# Side-chain swaps in a minibinder against a DUF1203 protein

A methionine, flexible and nonpolar, sits among glutamates in a loop of the target, a DUF1203 domain-containing protein from Pseudomonadota.

Target sequence: MAYRIRGIDPSPFVSLYGLTEAELHARGALRRVATDDTGYPERIELRNASKGDSLLLVNYTHQPAAGPYHASHAVFLREGAMEAVQVVDEVPEVLACRMISLRAFTKDDLIDHAVLVDGRQLDEAIRRMLGVQSVAYVHAHYAAYGCFAAYVDRH

Starting minibinder, 85 residues long: FKSARVERKGDLRIIHAGEGTFVMPADMFEAISRNIDLGEEEFLRAMRRFARRRWPGRKPLQRYLLRGRRRLFRFLRRAFRLLRQ

This is the structural model for those sequences.
């Protein structure tokens, strides 16, 4: 079976692009310029930002369902990104180089099960999770800070 | 892809073409529409001028918006020509 990994839809955040630091702060957001090539995983294009890239730090509701798993987290977005990435049967390097918590959800937005894996084993782990009939979709989180990383589903 | 459609959401335009979705401000959508029949180099120059006026002083943002410009240009040209049908 084929799987798809997707970045965050930029639609809610495009209006933030180019705003002043004060305007961003008034909307609960911050601008950060990447200081290295490894510490800034961004979630629209699913890339490690490069030193000098402009990022927005925003609060994002990655699980909007009404119920006990409703959840938000601070995430980096690439300022200017206008297309959420989609990849099929491929794991982006930004995930592959990190420890990942995978959370499998039912169609009722409840966690079916979860695993913690080295990102280099994500392809196999994703296929196993999506092979379980009760699993409707999967969320990936970076294990260190627990923050949302990417959406995963059957393609 | 053989079709494209645009969704309007306030000041946003959301372009659906194939499996791709591209989100932009309405004024950027109009600037692309006005310039899409130019050659690639002239299109990119026009869009760079647009970005400088739209986001003055935001050079990393301006440069990023045109990143990967050959693929971006081909996608946008195909999508916008389909939208005219």
């Amino acid at each position: 079976m084929a799987y798809r990994i997707r970045g965050i839809d930029p639609s809610p955040f495009v209006s933030l692009y180019g705003l002043t630091e004060a305007e961003l702060h008034a909307r609960g957001a911050l601008r950060r310029v990447a200081t290295d090539d490894t510490g800034y995983p961004e979630r629209i294009e699913l890339r490690n930002a490069s030193k000098g890239d402009s990022l927005l730090l925003v609060n994002y509701t990655h699980q909007p369902a009404a119920g006990p798993y409703h959840a938000s987290h601070a995430v980096f977005l690439r300022e200017g990104a206008m297309e959420a990435v989609q990849v099929v049967d491929e794991v982006p390097e930004v995930l592959a180089c990190r420890m990942i918590s995978l959370r499998a959800f039912t169609k009722d937005d409840l966690i079916d099960h979860a695993v913690l894996v080295d990102g280099r084993q994500l392809d196999e782990a994703i296929r196993r999770m999506l092979g379980v009939q009760s699993v409707a979709y999967v969320h990936a989180h970076y294990a260190a800070y627990g923050c949302f990383a990417a959406y995963v589903d059957r393609h | 892809f053989k079709s494209a459609r645009v969704e309007r959401k306030g000041d946003l335009r959301i372009i659906h073409a194939g499996e791709g979705t591209f989100v932009m401000p309405a004024d950027m959508f109009e600037a692309i529409s006005r310039n899409i029949d130019l050659g690639e180099e002239e299109f990119l120059r026009a869009m760079r001028r647009f970005a400088r006026r739209r986001w003055p002083g935001r050079k990393p943002l301006q440069r990023y918006l045109l990143r990967g410009r050959r693929r971006l240009f081909r996608f946008l040209r195909r999508a916008f020509r389909l939208l005219r049908q």

That methionine is Met82. The binder's third strand hydrogen-bonds to its backbone and also reaches target Pro10, Ser11 and Val14. The third helix lies along target residues 78–82, and a binder loop meets target residues 17–21.

All structures and binding effects here come from computational prediction, not measurement. Each round makes one swap in the running best, initially the starting design.

## Round 1: p.Thr21Met

The p.Thr21Met variant is predicted to bind far worse. Binder Thr21, in the third strand, only grazes target Met82 and Glu83, and the variant cannot be placed reliably. Such light contacts do not explain the loss.

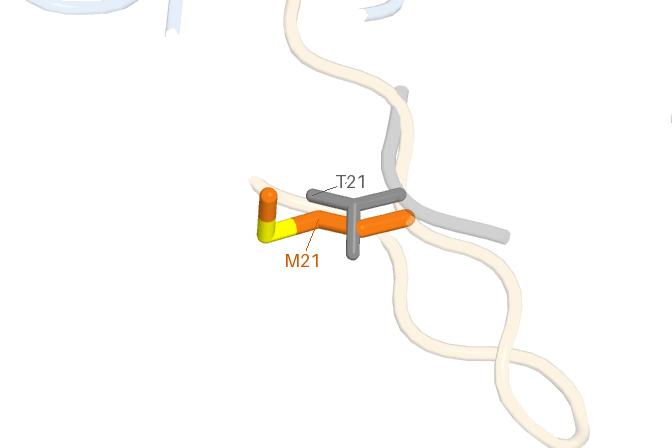
The p.Thr21Met variant is overlaid on the earlier pose, with the old side chain gray, the new one orange and no target residue (blue in other close-ups) near enough to draw. Throughout, dashed lines are the polar contacts of just the one model drawn; the text goes by what most predictions agree on, which may be fewer bonds.

## Round 2: p.Ile14Ser

With p.Ile14Ser, predicted affinity decreases sharply. Binder Ile14, in the second strand, makes marginal contact with target Ser11, and serine leaves the binding mode uncertain. Isoleucine may mainly support the binder's own fold.

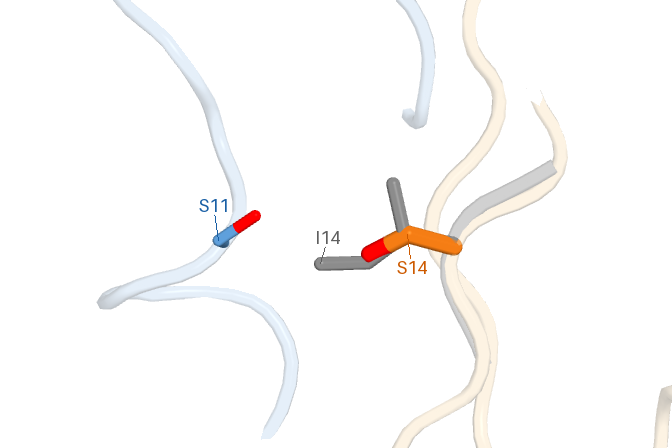
The p.Ile14Ser variant is overlaid on the earlier pose beside target Ser11.

## Round 3: p.Leu65Gln

The swap p.Leu65Gln is predicted to be strongly deleterious. Binder Leu65, in the third helix, rests against target Gly80 and Met82, whereas glutamine yields no dependable complex. A polar amide probably suits this nonpolar patch poorly.

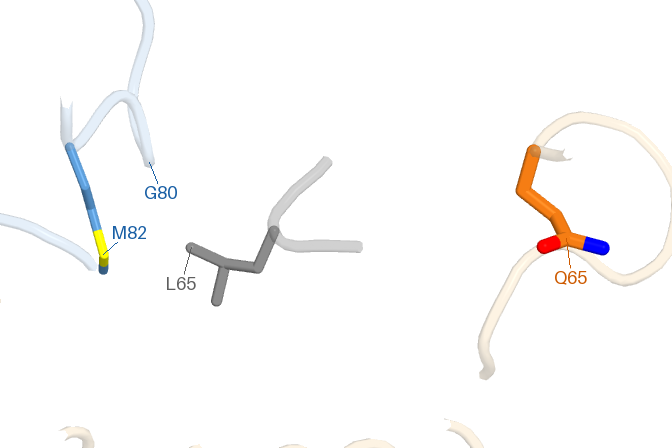
The p.Leu65Gln variant is overlaid on the earlier pose beside target Gly80 and Met82.

## Round 4: p.Tyr64Phe

Predicted affinity decreases greatly with p.Tyr64Phe. Binder Tyr64, in the third helix, hydrogen-bonds to target Glu45 and lies against Arg78, Gly80 and Ala81. Phenylalanine lacks only the hydroxyl, yet the binder's placement becomes unreliable, suggesting that the hydrogen bond matters.

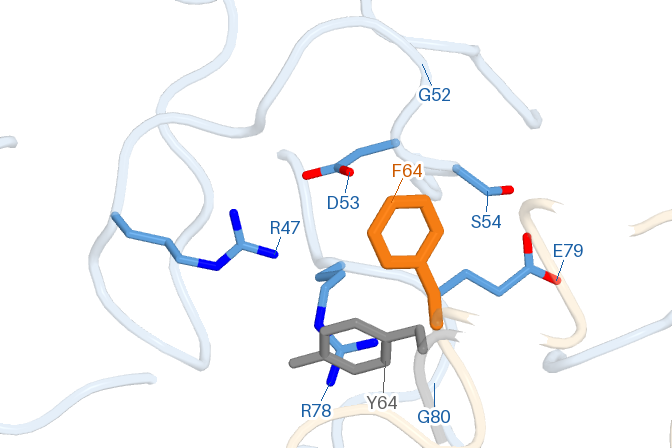
The p.Tyr64Phe swap appears with target residues including Arg78, Glu79 and Gly80.

## Round 5: p.Glu19Asn

The swap p.Glu19Asn is predicted to be neutral. Either residue in this binder loop hydrogen-bonds to target Gln86 through its own backbone, which plausibly explains the tolerance. The starting design remains the running best.

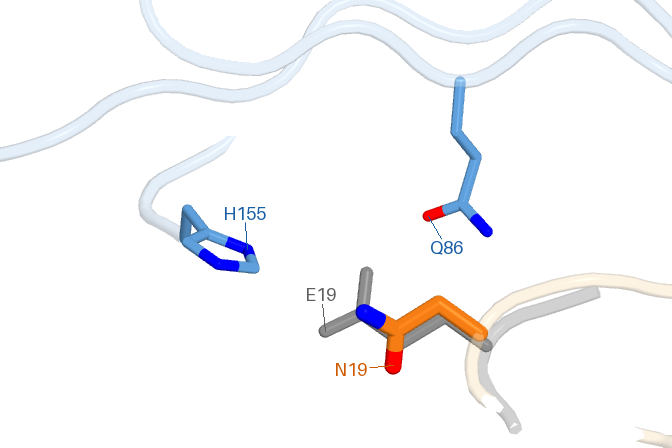
Target Gln86 and His155 are drawn beside p.Glu19Asn.

## Round 6: p.Phe22Ile

The p.Phe22Ile variant is predicted to bind better and becomes the running best. Both side chains contact target Met82 and Glu83 from the third strand, while elsewhere binder Arg67 gains a salt bridge to target Asp53. The unchanged local partners offer no clear explanation, although β-branched isoleucine generally suits strands.

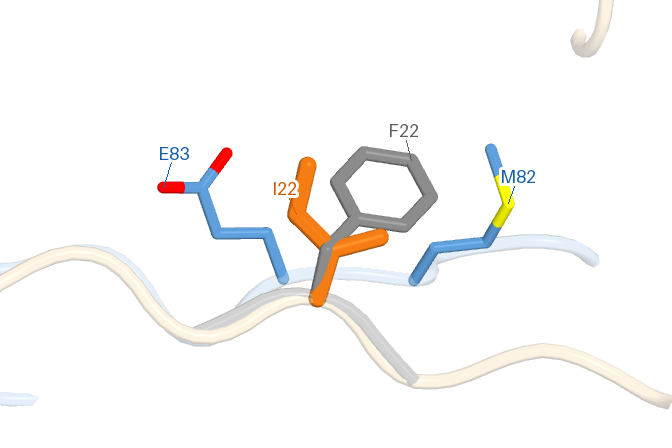
The p.Phe22Ile swap appears with target Met82 and Glu83.

## Round 7: p.Tyr64Val

With p.Tyr64Val, the design is predicted to bind much worse. Valine still touches target Arg78 and Gly80 but loses Ala81 and the hydrogen bond to Glu45. Binder Glu19 also loses its bond to target Gln86, and binder Arg58 its salt bridge to target Glu21. A short, nonpolar residue here may unsettle the wider interface.

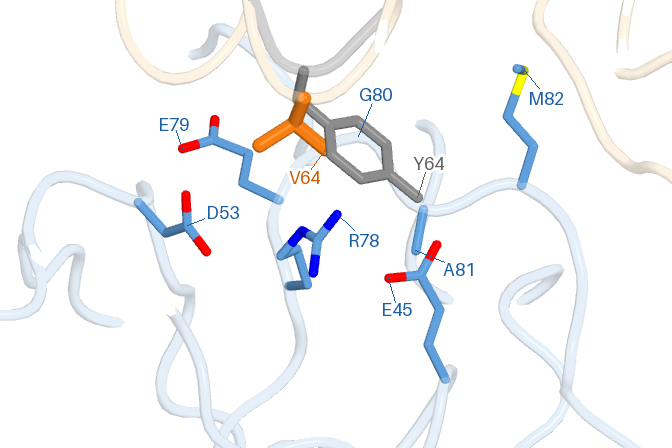
Target residues around p.Tyr64Val include Glu45, Arg78, Gly80 and Ala81.

## Round 8: p.Leu12Glu

The swap p.Leu12Glu is predicted to be highly deleterious. Binder Leu12, in the second strand, covers target Ser11 and Val14, and no trustworthy arrangement emerges with glutamate. Pressing a carboxylate against valine probably strips away water without compensation.

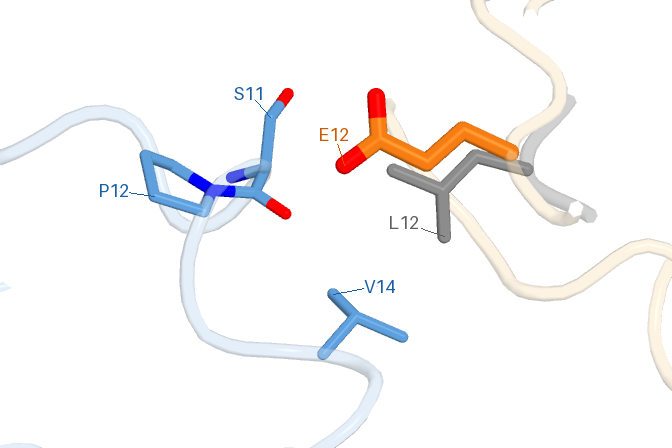
The p.Leu12Glu variant is overlaid on the earlier pose beside target Ser11, Pro12 and Val14.

## Round 9: p.Trp55Asn

Predicted affinity decreases steeply with p.Trp55Asn. From a binder loop, Trp55 hydrogen-bonds to the backbone of target Tyr17 and leans on Gly18. The variant's position is uncertain. Asparagine can also donate hydrogen bonds, but presumably lacks the indole's reach and broad surface.

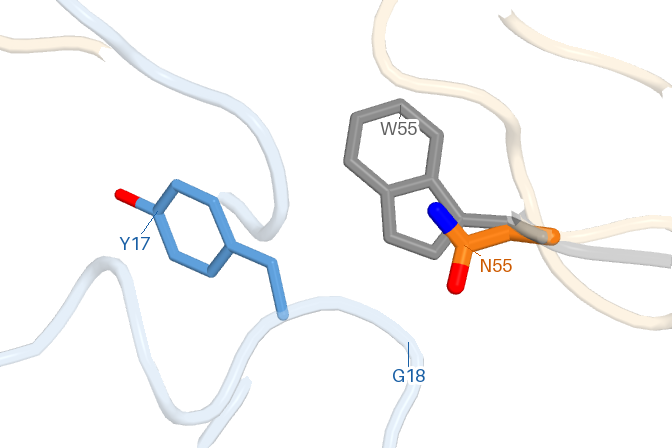
The p.Trp55Asn variant is overlaid on the earlier pose beside target Tyr17 and Gly18.

## Round 10: p.Tyr64Arg

The p.Tyr64Arg variant is predicted to bind worse. Arginine replaces the hydrogen bond to target Glu45 with a salt bridge, but loses contact with target Ala81 and brings positive charge near target Arg78. Binder Arg67 also loses its bridge to target Asp53. Repulsion and lost contacts may outweigh the new pairing.

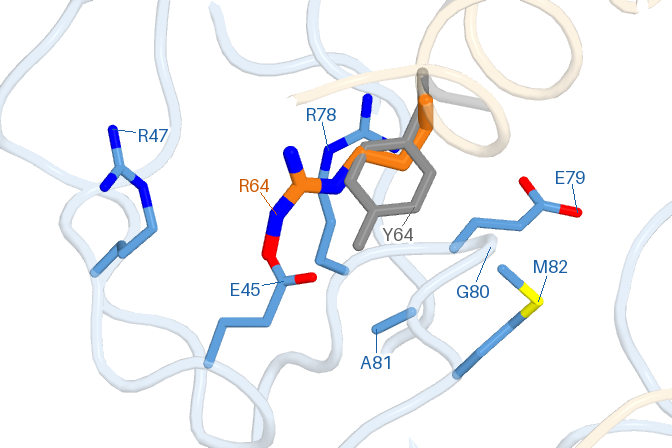
The p.Tyr64Arg swap appears with target residues including Glu45, Arg47 and Arg78.

## Round 11: p.Gly20Arg

The swap p.Gly20Arg is predicted to be beneficial, making p.Gly20Arg + p.Phe22Ile the running best. Binder Gly20, in the third strand, scarcely reaches target Glu83, whereas arginine forms a salt bridge with it. This pairing likely drives the gain, even as binder Ile22 and Met24 lose contact with target Met82 and binder Pro25 gains it.

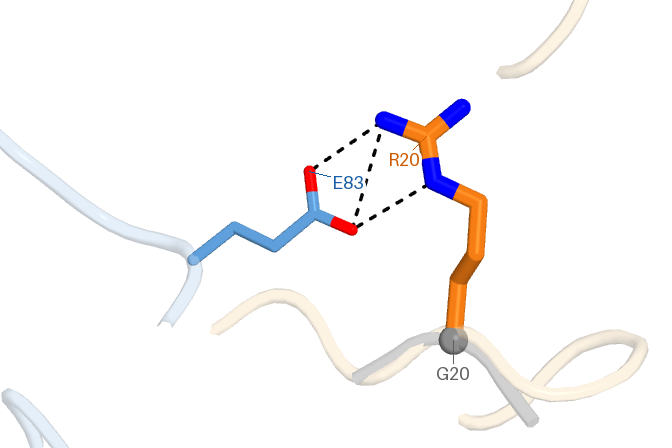
Target Glu83 is drawn beside p.Gly20Arg.

## Round 12: p.Arg58Glu

With p.Arg58Glu, predicted affinity decreases. Arg58, in a binder loop, hydrogen-bonds to the backbone of target Leu19 and forms a salt bridge with target Glu21, despite lying near target Arg31. Glutamate merely touches target Gly18. Losing those polar links is the likely cost.

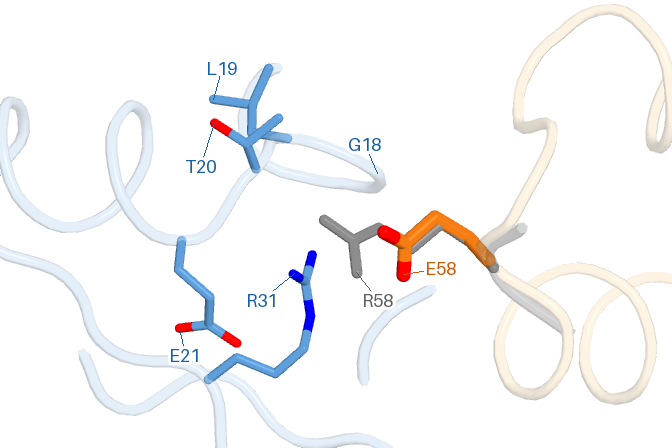
Target residues around p.Arg58Glu include Gly18, Leu19, Glu21 and Arg31.

## Round 13: p.Tyr64Asn

The swap p.Tyr64Asn is predicted to be deleterious. Asparagine hydrogen-bonds through its backbone to target Arg78 and also bonds to the backbone of target Glu79, but gives up target Glu45, Gly80 and Ala81. Polar bonding may explain why asparagine and arginine cost less than phenylalanine and valine, although the running best differs among these comparisons.

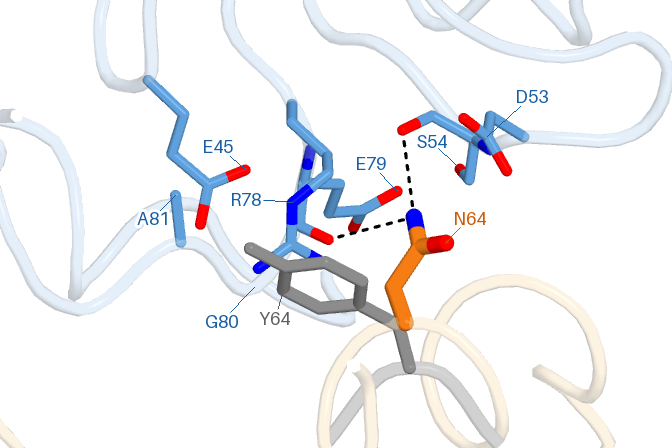
The p.Tyr64Asn swap appears with target residues including Glu45, Arg78 and Glu79.

## Round 14: p.Arg69Leu

Predicted affinity increases with p.Arg69Leu, which joins the running best. Binder Arg69, in the third helix, only brushes target Met82, while leucine settles against it. A nonpolar neighbour probably suits methionine better than a charged one. Elsewhere, binder Val23 regains contact with target Val14, and binder Pro25 parts from target Met82.

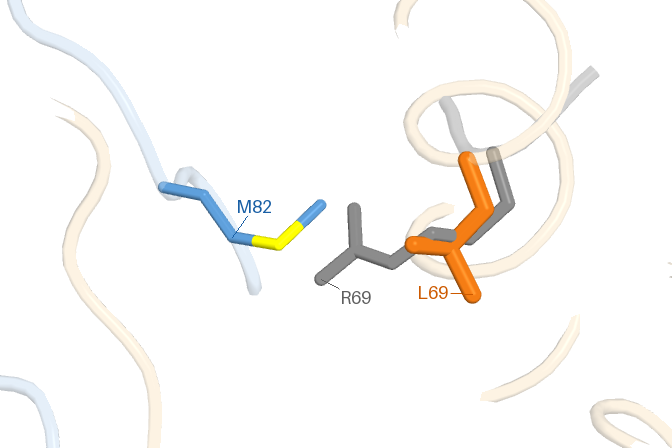
Target Met82 is drawn beside p.Arg69Leu.

## Round 15: p.Val23Thr

The p.Val23Thr variant is predicted to bind about equally well, so the running best stands. In the third strand, threonine keeps valine's backbone hydrogen bond to target Met82 and its contacts with Ser11 and Val14, but loses Pro10. The similar branched shape seems sufficient.

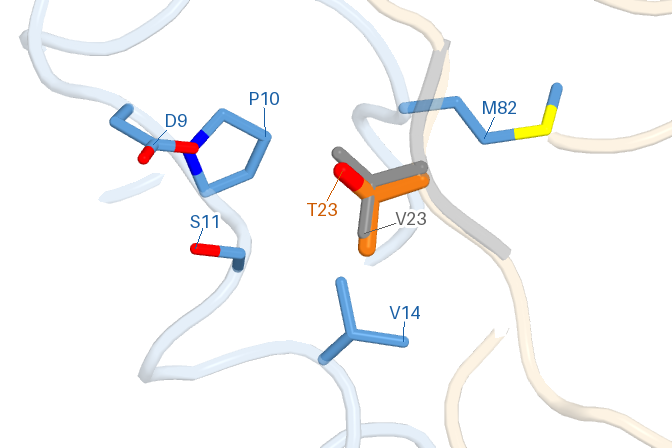
Target residues around p.Val23Thr include Pro10, Ser11, Val14 and Met82.

## Round 16: p.Arg58His

The swap p.Arg58His is predicted to be neutral and is not carried forward. Arginine's salt bridge to target Glu21 and its bonds to the target backbone at Gly18 and Leu19 disappear. Histidine instead touches target Gly18 and Glu79 and hydrogen-bonds to target Arg31 and Glu79. These replacement bonds, which glutamate does not make, may compensate.

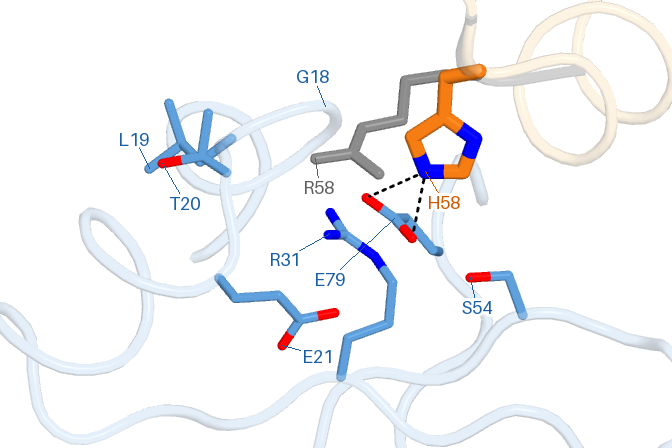
The p.Arg58His swap appears with target residues including Gly18, Glu21, Arg31 and Glu79.

## p.Gly20Arg + p.Phe22Ile + p.Arg69Leu

The best design overall carries these three swaps. It is predicted to bind far better than the start, with a confidently modelled interface.

Final sequence: FKSARVERKGDLRIIHAGERTIVMPADMFEAISRNIDLGEEEFLRAMRRFARRRWPGRKPLQRYLLRGLRRLFRFLRRAFRLLRQ

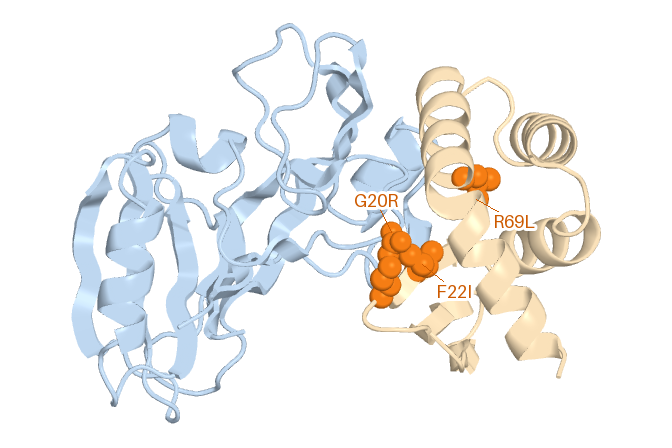
The whole final complex shows the target in pale blue, the binder in pale orange and side chains that differ from the start as orange spheres.

## What this target wants from a binder

The predictions favor nonpolar cover for two target patches: binder Leu65 and Leu69 against target Met82, and binder Leu12 against target Ser11 and Val14. Along the binder's third strand, they favor arginine at 20 opposite target Glu83, isoleucine over phenylalanine at 22, and a small branched residue, valine or threonine, at 23.

They also favor aromatic side chains that both cover surface and donate a hydrogen bond: binder Tyr64 to target Glu45, and binder Trp55 to the backbone of target Tyr17. Binder position 58 accepts arginine or histidine, both making polar links, and position 19, which bonds through its backbone, accepts glutamate or asparagine.

The predictions disfavor glutamate at binder position 12 or 58, glutamine at 65, asparagine at 55 and every tested replacement of Tyr64. They also favor keeping binder Ile14 and Thr21, so sparse contact with the target does not make a residue safe to change.